The target was tRNA (guanosine(18)-2'-O)-methyltransferase.

Target sequence: MVKEELLEYLENFISEERKQRFLEILEDRTKLLTVAIEDVYQLHNTSAVIRSCEVFGIQEAHVIESRYGKRLDDKIAMGAQQWVDVHRYKSTNECIQRLKSDGYKVIATTPHNDSRFLEDFEIEGKTAFLFGTERTGLSQEAMEQSDGFLKIPMLGFTESLNISVSAAIILQHLAVKLRATDLQWQLSDAEKLEKRLDWTKKSIKSIDDILKRYEVEG

Starting minibinder sequence: SERYISTVLKYINPDYIPYFFYMLNWWFEKYPKASEDENEDFILFLADIFLTDEGFNEFLEETS

Backbone model:
């Protein structure tokens, strides 16, 4: 419909090489796995988790802003992370309920208790992985609402709660494991079209002027 | 690339070294034809992940 026509028009403003790169990357993106980050006290760590999503093909990230009024800056992910869809929440309950309503099994990442080791974790369907802060870990609310638990073996004591490292290891391992499954993990054709349009717009410096002219003349 | 790797190893928490190499090896296996610039961008990503803020700043200064 109009989106396909607009995309065709806008693709004239990017190189064929960039267009083909978007197509390649989108074939390897997934929404079957996603992440949620509770309590954004350390913006560097939140940015690093979003970067890991981008690198390992996780299309969506969920950020739970601090109960103490600290919020994620709208521009924290504008650099290399503009290719990941970031959803923001005011509370842990809001985030987890949204994920569950979207069909996600919620898995808390925690180094204690009888958590399943990463190597033994089996991807059975839509799964969301919760990460807490290094300072306080996951809240009891998050732990109580989780459907399961996951841990990384072999981390030292003082480093077991480093969110950026934990997320990179978990996401890399599960991204590889996911591609070996028979699950329908790839984006739908409609989802790919939406992302192609979004990414093409982001690649065009004068996009606002071009869109205004397109809408007036059309 | 070799300089970027050696500089990460200079500042990395030793407990993370096996994970650093695991991800680096994954990258080279998945993208064996990546350019030097692309390899360095990935190593920069790993540095940001595995180093402290202070260590990452040192890495940036040493590799600039």

All structures and binding effects described here were computed, and would need confirming by experiment.

The outcome of mutating the binder's phenylalanine 50 to leucine was a large loss of predicted binding. Phe50, in helix 3, had rested against the target's Val165, and with leucine the binder could not be placed reliably. Leucine is also hydrophobic, so the size or flat shape of the ring probably mattered.

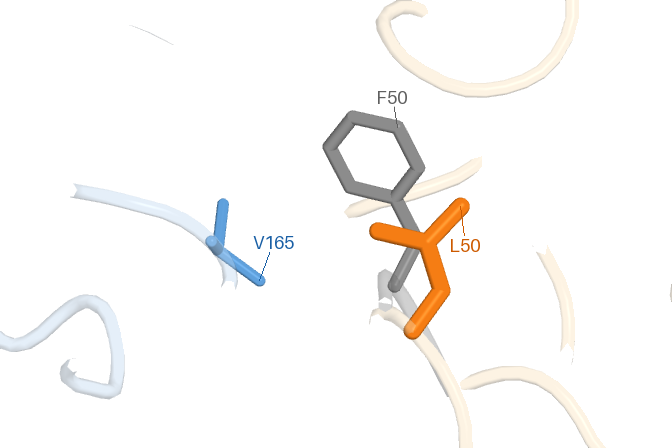
Phenylalanine 50 to leucine beside the target's Val165, with the old side chain in gray, the new one in orange and the target's residues in blue. Here and below, any dashes link polar atoms that lie close in one sampled model; the discussion ignores those that don't recur across predictions.

Grafting tyrosine 16 to lysine onto the running best, still the starting design, loosened its modelled grip. Tyr16, in helix 2, had also leaned on the target's Val165, and the variant had no dependable bound arrangement. A flexible, charged side chain was presumably a poor cover for that nonpolar surface.

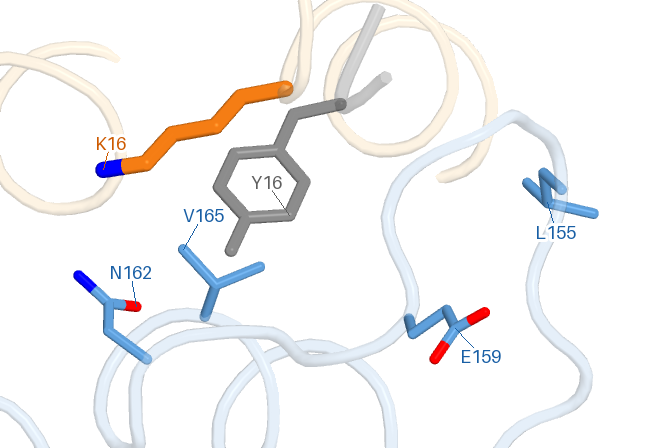
Tyrosine 16 to lysine, with the target's Leu155, Glu159, Asn162 and Val165.

Introduced into the running best, methionine 23 to leucine produced a gain in predicted binding and was carried forward. Met23, in helix 2, had touched the target's Ala168, Ile169 and Gln172, and leucine kept the latter two. Elsewhere, the binder's Tyr16 gained a hydrogen bond to the backbone of target Asn162, its Tyr19 traded target Ile152 for Leu161, and its Lys30 lost a salt bridge to target Asp28. The shorter, less flexible leucine may have let the helix settle in a way that suited both tyrosines.

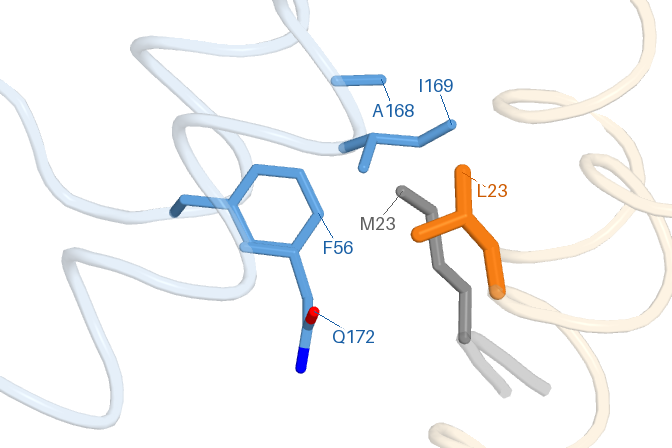
Methionine 23 to leucine, with the target's Phe56, Ala168, Ile169 and Gln172.

The next variant combined leucine 23 to asparagine with phenylalanine 45 to tryptophan. Predicted affinity worsened sharply, and no credible complex emerged. Asparagine put a polar group where Leu23 had met the target's Ile169 and Gln172. Tryptophan added bulk where Phe45, in helix 3, had fitted against the target's Arg51, Ser52, Val55 and Phe56. Either mutation could have been responsible.

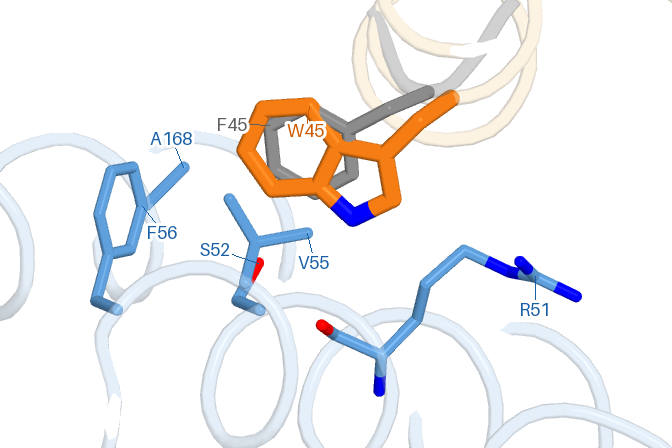
Phenylalanine 45 to tryptophan, with the target's Arg51, Ser52, Val55 and Phe56.

Mutating leucine 44 to aspartate brought no real change in computed binding, and leucine stayed. Leu44, in helix 3, had made no consistent contact. Aspartate only grazed the target's Arg51, which the binder's Asp48 now also lay against. The new charge complemented arginine but formed no salt bridge in this variant.

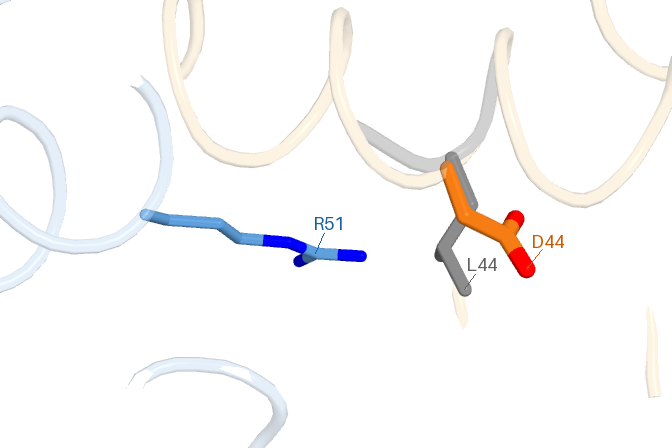
Leucine 44 to aspartate, with the target's Arg51.

Grafting isoleucine 49 to valine onto the running best left its predicted grip about the same, so the variant was set aside. Ile49, in helix 3, had contacted the target's Ala48, Ser164 and Val165. Valine exchanged Ala48 for Ala168 and made a backbone hydrogen bond to Ser164. The site appeared to accept either branched hydrophobic residue.

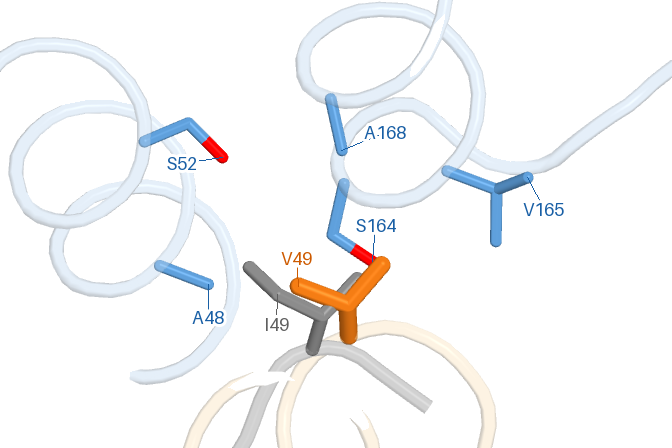
Isoleucine 49 to valine, with the target's Ala48, Ser164, Val165 and Ala168.

Introduced together, leucine 23 to phenylalanine and tryptophan 27 to tyrosine produced a large loss in predicted binding. The binder's placement became uncertain. A ring at position 23 may have crowded the target's Ile169 and Gln172. However, Trp27, which had no stable target contact, could have supported the binder's own fold, so the cause remained open.

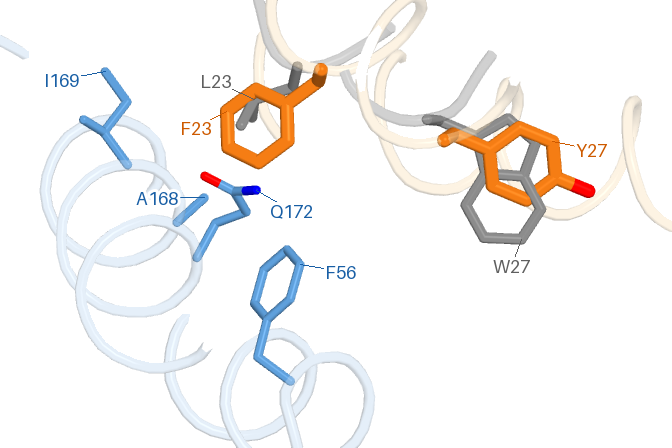
Leucine 23 to phenylalanine and tryptophan 27 to tyrosine, with the target's Phe56, Ala168, Ile169 and Gln172.

Another variant carried tyrosine 19 to isoleucine. Expected affinity worsened. From helix 2, Tyr19 had reached the target's loop residues Phe157 and Leu161 as well as Ile169. Isoleucine met only the target's helical Val165 and Ile169, and the binder's Leu23 lost contact with Ile169. The shorter side chain seemed unable to span loop and helix as the ring had.

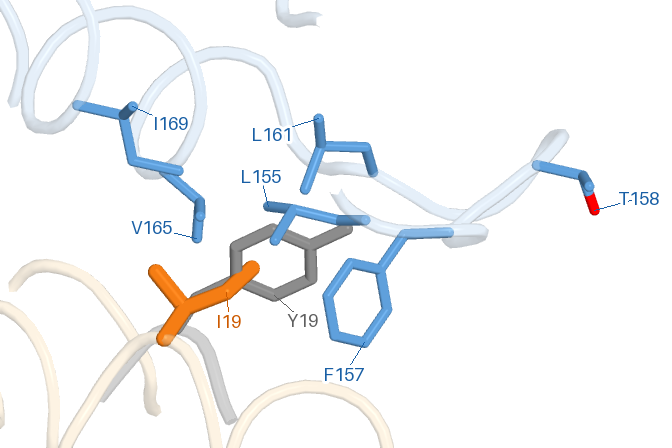
Tyrosine 19 to isoleucine, with the target's Phe157, Leu161, Val165 and Ile169.

The outcome of pairing tyrosine 16 to phenylalanine with tyrosine 19 to lysine was a steep loss of modelled binding. No reliable complex was found. Phenylalanine lacked the hydroxyl that probably bonded Tyr16 to the backbone of target Asn162, while lysine brought a charge to the target's nonpolar Phe157, Leu161 and Ile169. The two effects could not be separated.

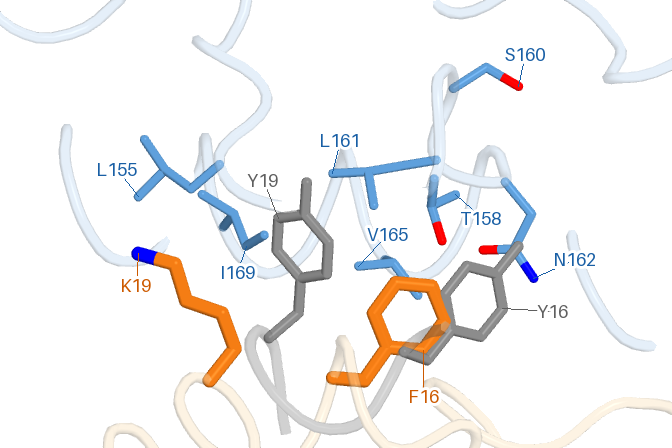
Tyrosine 19 to lysine and tyrosine 16 to phenylalanine, with the target's Leu161, Asn162, Val165 and Ile169.

Grafting tyrosine 16 to arginine and isoleucine 49 to glutamate onto the running best greatly loosened its predicted grip. The variant had no well-defined position on the target. Tyr16 had covered the target's Leu161, Asn162 and Val165, and Ile49 its Ala48, Ser164 and Val165. Both mutations placed charge around Val165, where burying it was likely to be costly.

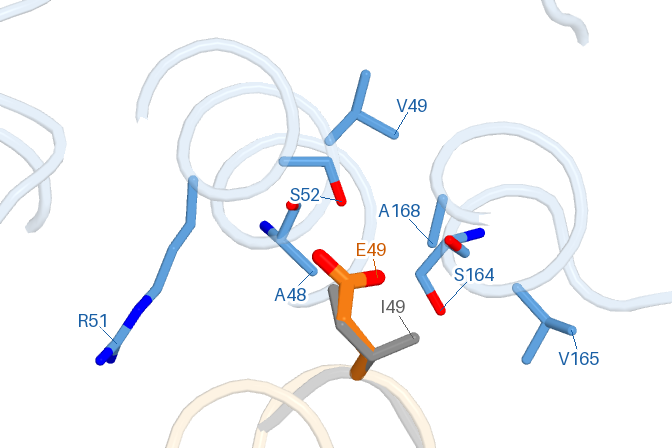
Isoleucine 49 to glutamate, laid onto the earlier design's pose, with the target's Ala48, Ser164, Val165 and Ala168.

Introduced into the running best, tyrosine 19 to isoleucine and aspartate 53 to glutamate produced a loss in computed binding. Ile19 retained only the target's Ile169, which the binder's Leu23 again let go. In helix 4, Asp53 had hydrogen-bonded to target His44, whereas glutamate merely brushed it. The binder's Phe42 gained contact with target Val55. The loss resembled that from Ile19 alone, so it revealed little about Glu53.

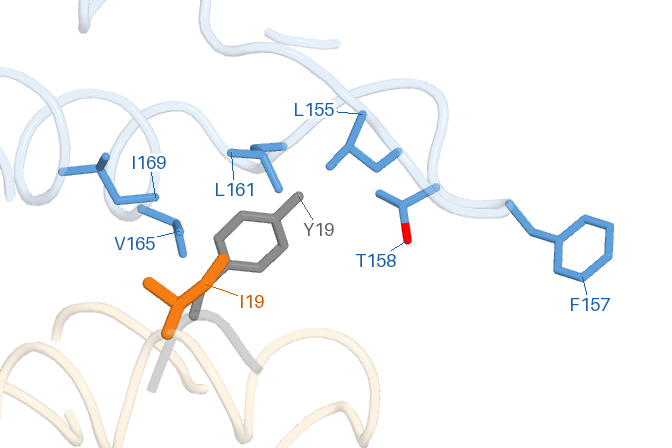
Tyrosine 19 to isoleucine, with the target's Leu155, Phe157, Leu161 and Ile169.

Isoleucine 49 to valine was then combined with aspartate 53 to glutamate. Predicted affinity improved, and both were carried forward. Val49 again sat against the target's Ser164, Val165 and Ala168, with its backbone hydrogen bond to Ser164. Glu53 lay against target His44 in place of the aspartate's hydrogen bond, and the binder's own Phe56 joined it there. Since Val49 alone had been neutral, the longer glutamate probably helped, though it may have needed the valine to do so.

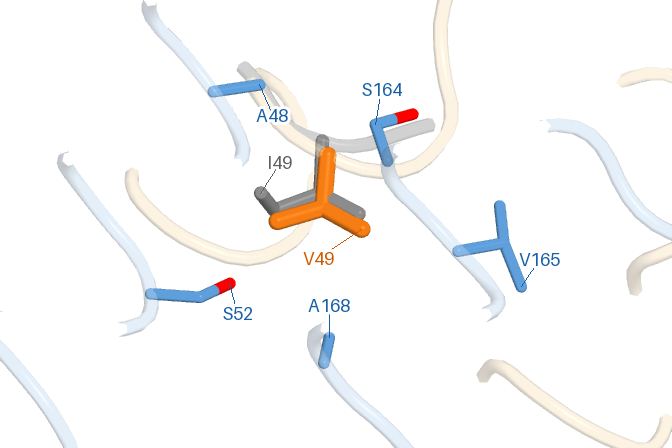
Isoleucine 49 to valine, with the target's Ala48, Ser52, Ser164, Val165 and Ala168.

In this new running best, the outcome of tyrosine 19 to isoleucine was a large loss of predicted binding. Tyr19 had been contacting the target's Leu155, Thr158, Leu161 and Ile169. Isoleucine held only Leu155 and Ile169, and the binder's Leu23 once more parted from Ile169. The recurring pattern suggested that the tyrosine both engaged the target's loop and helped seat its own helix.

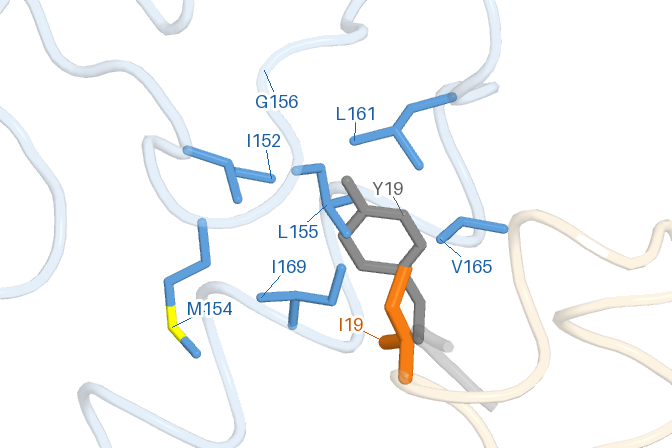
Tyrosine 19 to isoleucine, with the target's Leu155, Leu161, Val165 and Ile169.

Grafting proline 18 to arginine onto the running best left its modelled grip essentially unchanged, and proline was retained. Pro18, early in helix 2, had rested on the target's Leu155 and Gly156. Arginine scarcely reached Leu155, and the binder's Tyr19 lost that contact, so this edge of the interface apparently contributed little.

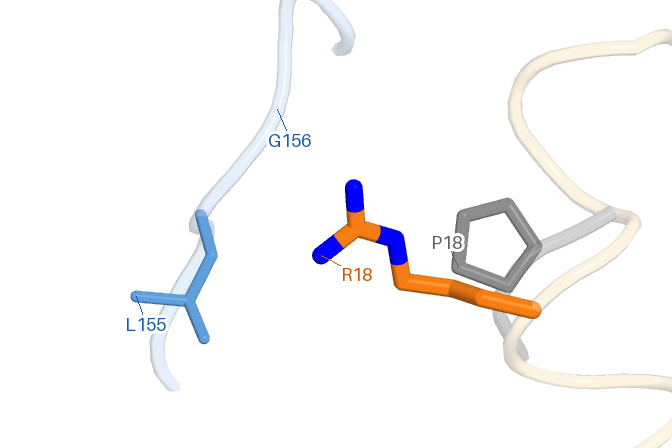
Proline 18 to arginine, with the target's Leu155 and Gly156.

Introduced into the running best, which now held Val49 and Glu53, leucine 44 to aspartate produced a gain in predicted binding and was kept. Where leucine had made no lasting contact, Asp44 formed a salt bridge with the target's Arg51, and the binder's Asp48 also pressed against that arginine. The same mutation had earlier been neutral, so the intervening mutations may have positioned helix 3 to let the charges pair.

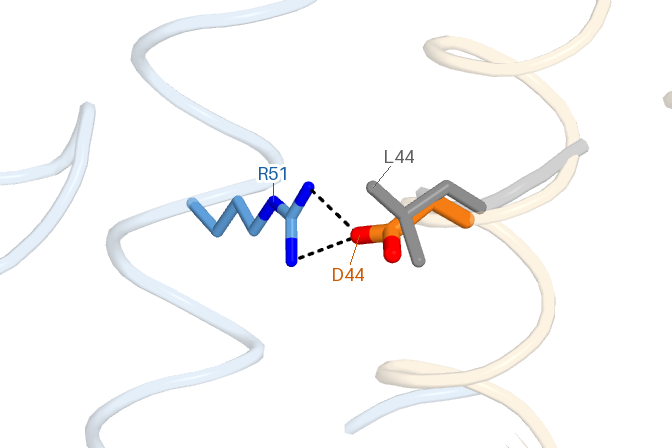
Leucine 44 to aspartate beside the target's Arg51.

The next variant carried phenylalanine 45 to glutamine. Computed affinity worsened greatly, and the binder had no convincing placement. Polar, flexible glutamine presumably could not replace the ring against the target's Arg51, Ser52, Val55 and Phe56.

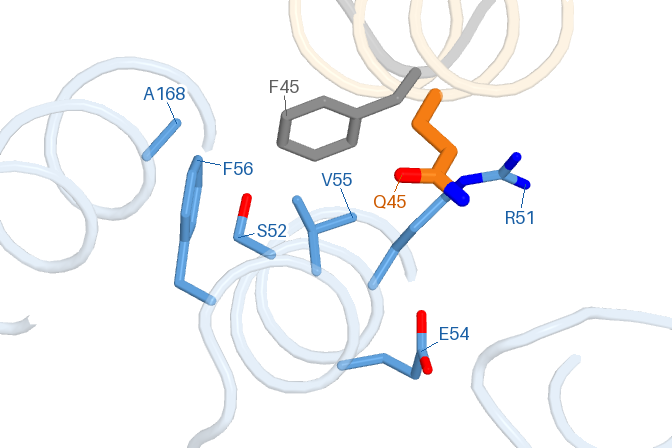
Phenylalanine 45 to glutamine, with the target's Arg51, Ser52, Val55 and Phe56.

The best design overall carried methionine 23 to leucine, leucine 44 to aspartate, isoleucine 49 to valine and aspartate 53 to glutamate. It was predicted to bind far better than the start, with a confidently modelled interface.

Final sequence: SERYISTVLKYINPDYIPYFFYLLNWWFEKYPKASEDENEDFIDFLADVFLTEEGFNEFLEETS

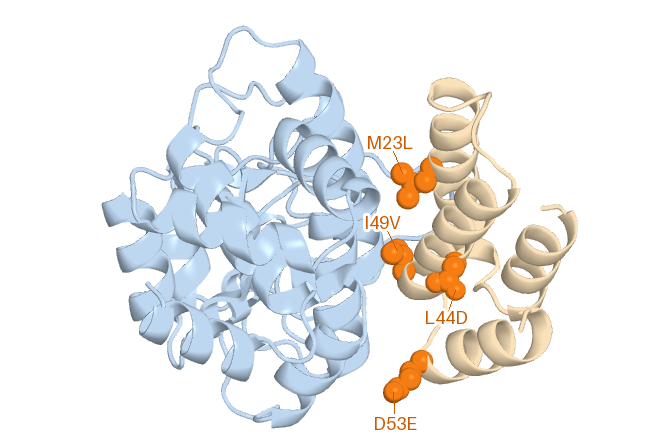
The whole final complex, with the target in pale blue, the binder in pale orange and the side chains that differ from the start as orange spheres.

The predictions favored an aromatic and hydrophobic face on binder helices 2 and 3. Tyr16 covered target Val165 and bonded to the Asn162 backbone, while Tyr19 spanned target Leu161 and Ile169 and bonded to the Leu155 backbone. Phenylalanine was preferred at binder position 45, against target Val55 and Phe56, and at 50, against target Val165. The binder's Trp26 lay on target Phe56, Gln172 and Val176 but was never varied. Among these rings, compact aliphatic residues suited the binder: leucine at 23 and valine or isoleucine at 49. Acidic side chains were favored alongside, with Asp44 and Asp48 pairing with target Arg51, and Glu53, in company with Val49, meeting target His44. The predictions argued against removing the rings at binder positions 16, 19, 45 or 50. Less firmly, because the evidence came from paired mutations, they also disfavored charge at 19 or 49, a polar or bulky residue at 23, and a larger ring at 45.